The target is an ArsR family transcriptional regulator from Alphaproteobacteria.

Target sequence: MQSDVFKALAHPDRRRILALLKQGPKSSGEIAQHFPSAWPTMTRHLAVLKDADLVVAERDGASILYRANASVVEDAAAALLALLRAGAGDEPGGGPTDNPSDREAAE

Starting nanobody (VHH) binder, numbered sequentially along the chain: QLQLVESGGGLVQAGGSLRLSCTASGSVWAMGWFRQGPGKEREFVAYISWDGGRTYYADSVKGRFTISRDNAKNTLYLQMNSLKSEDTAVYYCAAIDAEFSSYGPVWGKGTRVTVSS

Predicted complex (target, then binder):
């Protein structure tokens, strides 16, 4: 879901992981080289990204390679671009309404 | 901070062609073109995925405009053919930065296209 995708993107390290994977598939070890985090923290980030379908894991021989899931990332990016469509009947996501009770009701 | 710089706008006769370019200063995912005509709200024109595999066009430009990108140059293009007076607008490049830093698009300053009849 779009909501689960944006929740996964809330952590800056997960956003950096996706930006790295834009360059091409990488093993978890290759990803980890760009972060000070320990291996268990990196494994948790990759699991969150995988559970949101933002990354795909593939076996390549003895290694596991991760890549960005282009369709899911592009749906998120397209949704952010569509927030700025003028005159369309579709409501942009992410924009607050002026009605505070609507926000409380949405919980 | 990501910056987008458009170029290629100008004056052209109806039926003519122009090619717009937009260069990004950093890594981006989705990119697109929007436009704002005189007295109108900004409207969507075209969108291209980061790998170039998916494109979408507003109905008003479908068949006449072609969006493309060159990821090696970090550059977005809009080839505009069979231009009509209603295509007169300021054309804006928009992009989603690779780290989703703004949770929305970054905008260029725009390039003006005027189509004379």
């Amino acid at each position: 879901m779009q909501s689960d995708v944006f929740k996964a993107l809330a952590h800056p390290d997960r956003r950096r992981i996706l930006a790295l994977l834009k360059q091409g598939p990488k093993s978890s070890g290759e990803i980890a080289q760009h972060f000070p985090s320990a291996w268990p923290t990196m494994t948790r980030h990759l699991a969150v990204l995988k559970d949101a379908d933002l990354v795909v894991a593939e076996r390549d021989g003895a290694s596991i390679l991760y890549r960005a899931n282009a369709s899911v990332v592009e749906d998120a990016a397209a949704a952010l671009l569509a927030l700025l469509r003028a005159g369309a009947g579709d409501e942009p996501g992410g924009g607050p309404t002026d009605n505070p009770s609507d926000r409380e009701a949405a919980e | 901070q990501l910056q987008l710089v458009e170029s290629g706008g100008g004056l052209v006769q109806a039926g003519g062609s122009l090619r717009l370019s937009c260069t990004a200063s950093g890594s981006v995912w989705a990119m697109g073109w929007f436009r704002q005509g005189p007295g109108k709200e900004r409207e969507f024109v075209a969108y291209i995925s980061w790998d170039g595999g998916r494109t979408y066009y507003a109905d008003s430009v479908k068949g006449r405009f072609t969006i493309s990108r060159d990821n090696a140059k970090n550059t977005l293009y809009l080839q505009m053919n069979s231009l009509k007076s209603e295509d007169t607008a300021v054309y804006y490049c928009a992009a989603i930065d690779a780290e989703f830093s703004s949770y929305g698009p970054v905008w260029g300053k725009g390039t003006r296209v005027t189509v004379s009849s």

Every structure and binding effect described here is computed, not measured.

## Round 1

What do the binder swaps A30L and F100Y do to the starting design, the first baseline?

Result: The pair is predicted to bind far worse and is dropped. Binder Ala30 originally rests on target Ala77, and binder Phe100 on target Leu9, Arg15, Val73 and Leu80. Both side chains grow, so crowding is possible, but the variant cannot be placed reliably and neither swap can be singled out.

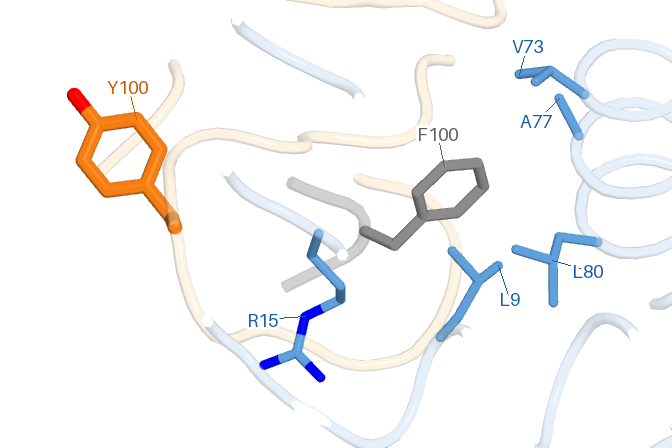
F100Y, with the old side chain gray, the new one orange, and target Leu9, Arg15, Val73, Ala77 and Leu80 blue. The close-ups each come from a single predicted structure, whose polar contacts are dashed; the text follows the consensus of the predictions, so the two can differ.

## Round 2

How does S49G fare together with F100Y?

Result: Predicted affinity decreases sharply, and the baseline stands. Glycine removes the binder's Ser49 side chain from target Glu74, while tyrosine adds a hydroxyl in largely nonpolar surroundings. No dependable pose shows which matters, though F100Y is common to both losses so far.

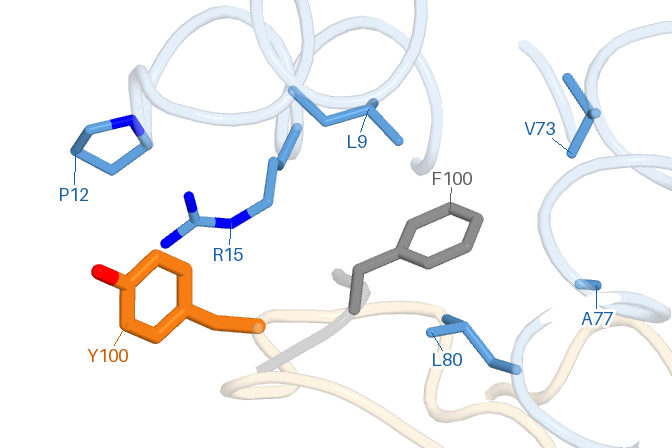
F100Y among target Leu9, Pro12, Arg15, Val73, Ala77 and Leu80.

## Round 3

What happens with W29Q alone?

Result: It brings a large predicted loss and is discarded. Binder Trp29 lies against target Lys22 and Val73, whereas the variant's placement is uncertain. A smaller, polar glutamine probably cannot replace the ring's broad nonpolar surface.

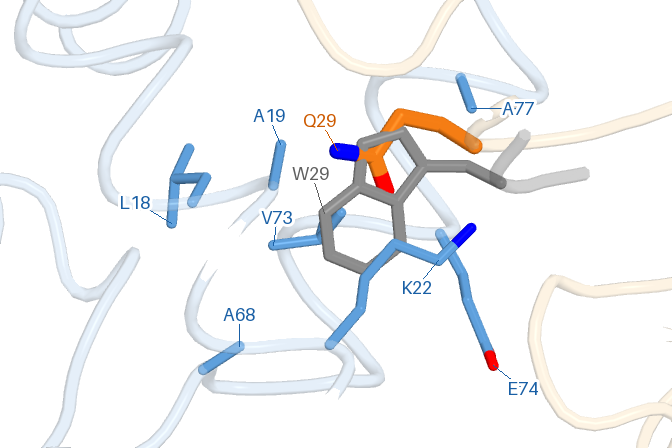
W29Q near target Leu18, Lys22, Val73 and Glu74.

## Round 4

How does W29Y compare with the baseline?

Result: It ranks lower, though less severely than W29Q, so binder Trp29 stays. Tyrosine may preserve some aromatic contact with target Lys22 and Val73, but there is no trustworthy pose to confirm this.

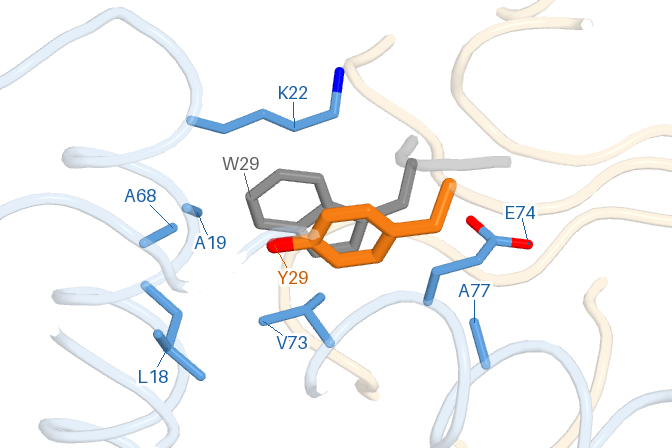
W29Y near target Leu18, Lys22, Val73 and Glu74.

## Round 5

What follows from combining S27D and R54N?

Result: Predicted binding is about the same, and neither swap is kept. Binder Ser27 only grazes target Lys22, while Asp27 forms a salt bridge with it. At binder position 54, a salt bridge to target Asp75 gives way to a hydrogen bond to target Glu74. The pose shifts, and binder Glu99 meets target Arg16. The gained and lost charge pairs may roughly cancel.

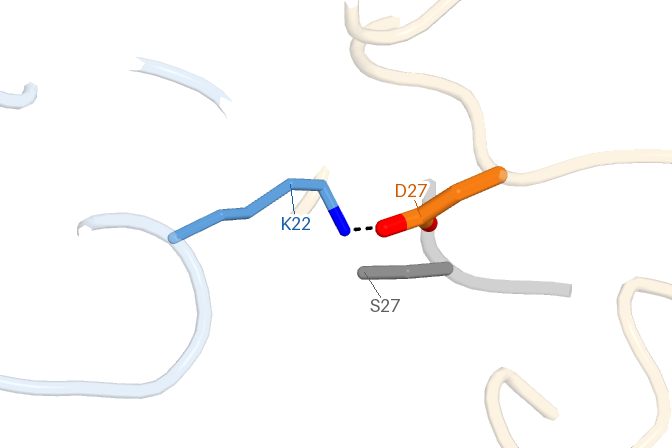
S27D beside target Lys22.

## Round 6

What is the effect of Y103L?

Result: It is predicted to strengthen binding and enters the baseline. Binder Tyr103 only skims target Phe6, Leu9, Ala10, Arg15 and Leu80, whereas leucine settles against Arg15. Binder Phe100 also gains a backbone hydrogen bond to that arginine, so the smaller residue may let the loop seat better. This apparently outweighs two changes at target Glu74, which loses a backbone hydrogen bond with binder Trp50 and now lies near the like charge of binder Asp51.

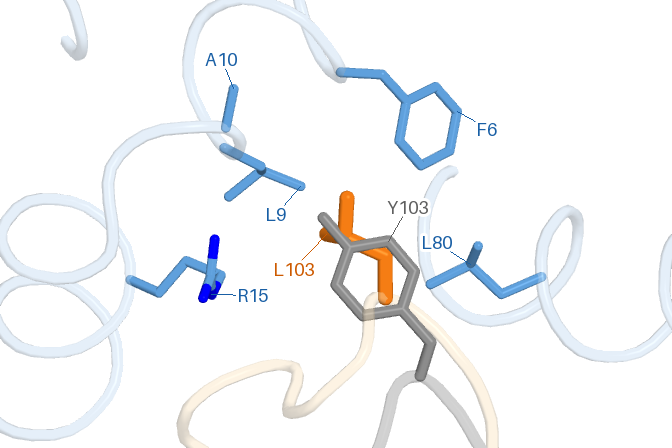
Y103L with target Phe6, Leu9, Ala10, Arg15 and Leu80.

## Round 7

How does the baseline respond to A98W?

Result: The variant ranks far lower and is set aside. Binder Ala98 touches target Ala19, and with tryptophan no reliable pose emerges. A close fit between two alanines probably leaves too little room for a double ring.

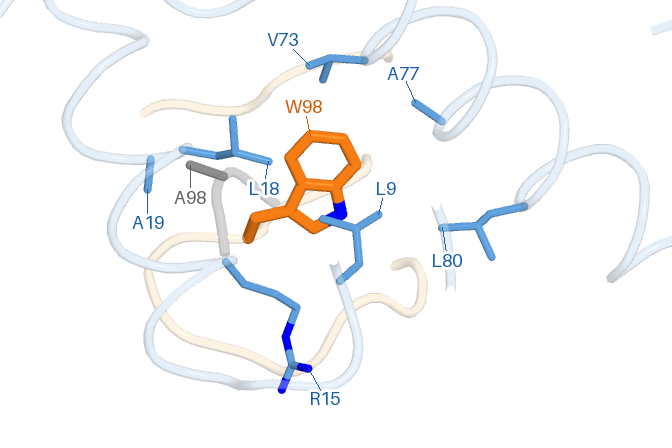
A98W near target Arg15, Leu18, Ala19 and Val73.

## Round 8

What do F100I and L103T do together?

Result: They are predicted to weaken binding greatly, and both are dropped. Binder Phe100 contacts target Leu9, Arg15, Val73, Ala77 and Leu80, and binder Leu103 also leans on that arginine. Smaller side chains that branch near the backbone might underfill the site or distort the loop, but the new contacts are uncertain and the two effects cannot be separated.

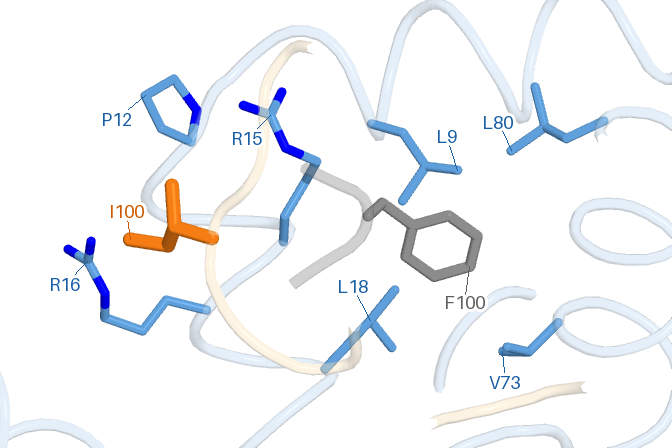
F100I among target Leu9, Arg15, Val73 and Leu80.

## Round 9

Where does W29I paired with Y47R rank?

Result: It ranks far lower, leaving the baseline unchanged. Binder Trp29 covers target Leu18, Lys22 and Val73. Binder Tyr47 lies on target Ala78 and Leu81 and hydrogen-bonds to the backbone of target Glu74. The variant has no convincing pose, and either losing the tryptophan ring or putting a charge on a nonpolar patch could be responsible.

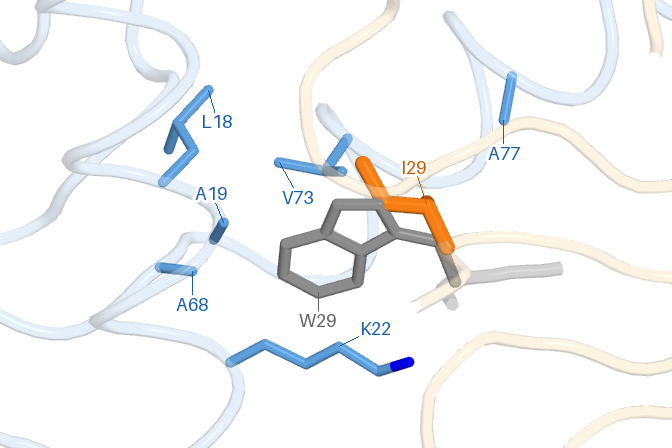
W29I near target Leu18, Lys22, Val73 and Ala77.

## Round 10

What does A30K do on its own?

Result: Predicted affinity decreases steeply, so the swap is rejected. Binder Ala30 faces Ala77 on a target helix. Lysine's placement is unresolved, but a long, charged side chain probably fits poorly in this close, mostly nonpolar space.

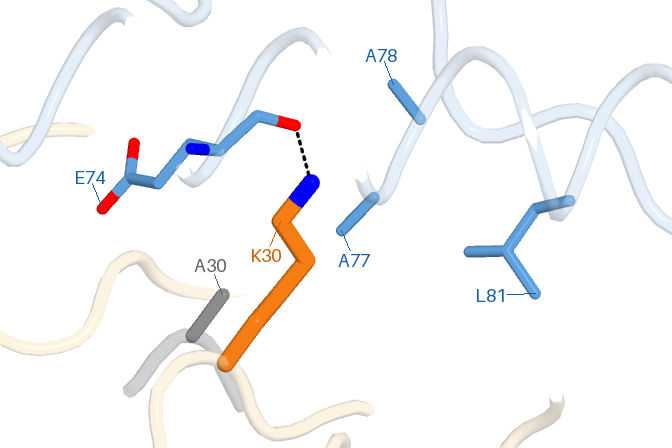
A30K facing target Glu74, Ala77, Ala78 and Leu81.

## Round 11

How do A30V and E99A fare as a pair?

Result: The variant is predicted to bind better and becomes the baseline. Where alanine touches only target Ala77, binder Val30 also reaches target Glu74 and Leu81. Binder position 99 keeps its backbone hydrogen bond to target Arg15, which needs no glutamate side chain. The pose adjusts, bringing binder Phe34 onto target Leu84. Valine plausibly fills spare room, although E99A may also contribute.

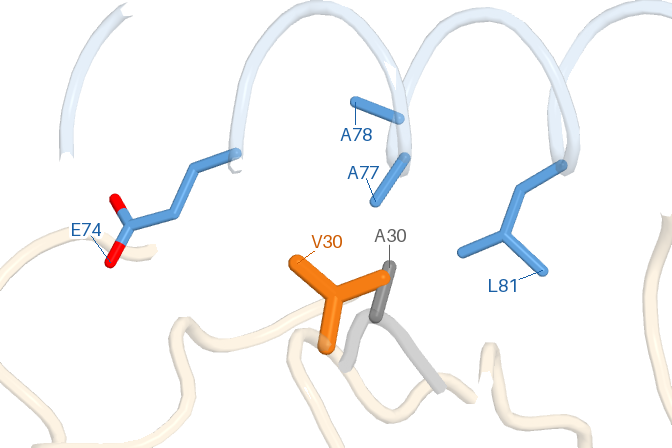
A30V facing target Glu74, Ala77, Ala78 and Leu81.

## Round 12

What comes of G52T?

Result: It gives a large predicted gain and is carried forward. Binder Gly52 has no lasting target contact, but threonine rests on target Ala70 and hydrogen-bonds to target Glu74 through both backbone and side chain. Its methyl and hydroxyl seem well matched to these nonpolar and acidic neighbours.

As the binder resettles, its Trp29 touches target Glu74 and its Trp50 regains a backbone hydrogen bond there. Target Lys22 gains a salt bridge with binder Asp51, while losing a hydrogen bond with binder Ser27 and contact with binder Trp50.

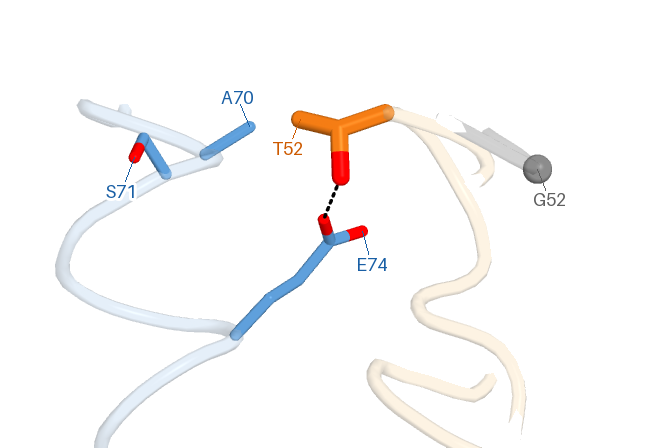
G52T beside target Ala70, Ser71 and Glu74.

## Round 13

What does F100Y do by itself on this baseline?

Result: It is predicted to bind far worse, so binder Phe100 stays. Tyrosine keeps the ring's contacts and even adds hydrogen bonds to the backbone of target Val73 and Ala77. However, the pose moves, separating binder Ile96 from target Leu81 and binder Trp107 from target Leu84. Accommodating the hydroxyl probably costs more than its bonds repay.

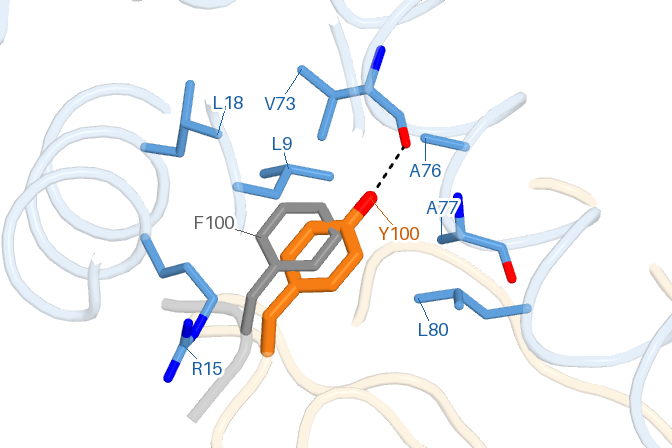
F100Y among target Leu9, Arg15, Val73, Ala77 and Leu80.

## Round 14

How does W29I fare as a single swap?

Result: It causes a large predicted loss and is not kept. Binder Trp29 spans target Leu18, Lys22, Val73 and Glu74, whereas isoleucine reaches only Val73, Glu74 and Ala77. In the altered pose, binder Ala98 also leaves target Ala19. Tryptophan appears to bridge two helical stretches of the target, a reach that glutamine and tyrosine presumably also lack.

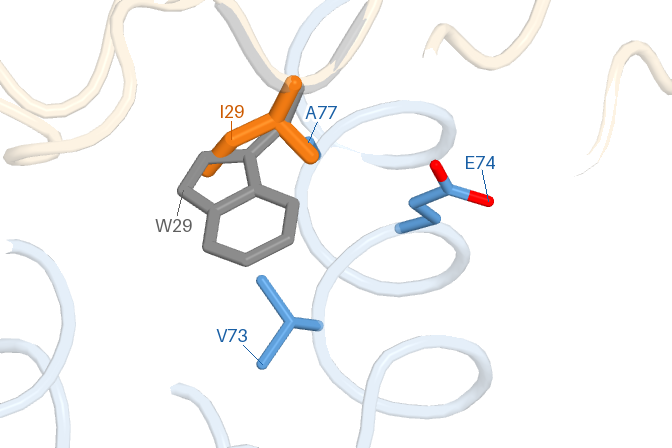
W29I with target Val73, Glu74 and Ala77.

## Round 15

What is the outcome of S101T?

Result: Predicted affinity is essentially unchanged, and the baseline stands. Binder Ser101 just brushes target Arg15, and threonine makes no consistent contact, suggesting a peripheral position. The binder shifts, its Ile96 and Pro105 leaving target Leu81 and its Ala98 leaving target Lys22. The contacts do not explain why this costs so little.

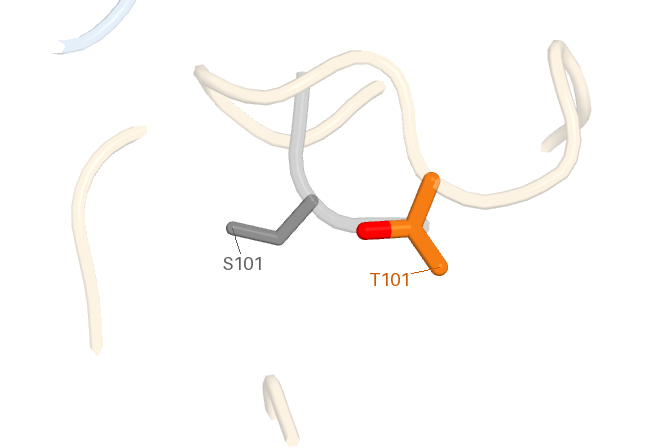
S101T, with no target residue near enough to be drawn.

## Round 16

How does S49G alone compare with the baseline?

Result: It ranks about level and is not adopted. Binder Ser49 sits against target Glu74, which glycine scarcely reaches. The pose shifts, and binder Trp29 trades target Glu74 for Ala68. The serine seems dispensable, which points to F100Y as the likely cause of the loss in round 2, although that baseline differs.

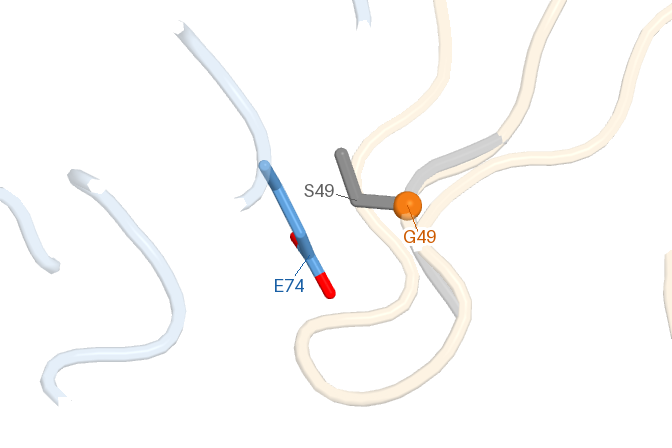
S49G beside target Glu74.

## What the predictions favor

The best design carries A30V, G52T, E99A and Y103L. It is predicted to bind far better than the start, with a confidently modelled interface.

Final sequence: QLQLVESGGGLVQAGGSLRLSCTASGSVWVMGWFRQGPGKEREFVAYISWDTGRTYYADSVKGRFTISRDNAKNTLYLQMNSLKSEDTAVYYCAAIDAAFSSLGPVWGKGTRVTVSS

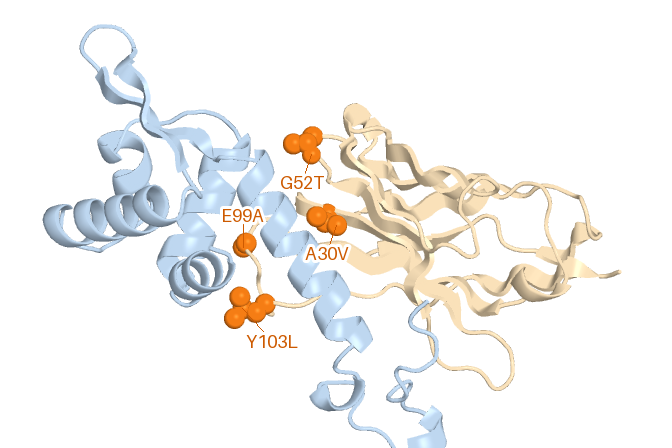
The final complex, with the target pale blue, the binder pale orange and the side chains that differ from the start as orange spheres.

The predictions favor two aromatic anchors on this mostly helical site: binder Trp29 across target Leu18, Lys22, Val73 and Glu74, and binder Phe100 among target Leu9, Arg15, Val73, Ala77 and Leu80. Binder Tyr47, Ile96, Pro105 and Trp107 extend the nonpolar cover along the target helix from Ala77 to Leu84.

Around them, the favored binder residues are leucine at 103 against target Arg15, a small alanine at 98, and a compact nonpolar side chain at 30, where valine's gain is seen only alongside E99A. The polar edge favors binder Thr52 against target Ala70 and Glu74, flanked by salt bridges from binder Asp51 to target Lys22 and binder Arg54 to target Asp75. Binder positions 49 and 101 tolerate the small changes tried.

In the binder, the predictions argue against shrinking Trp29, adding a hydroxyl to Phe100, placing lysine at 30 or putting a bulky ring at 98.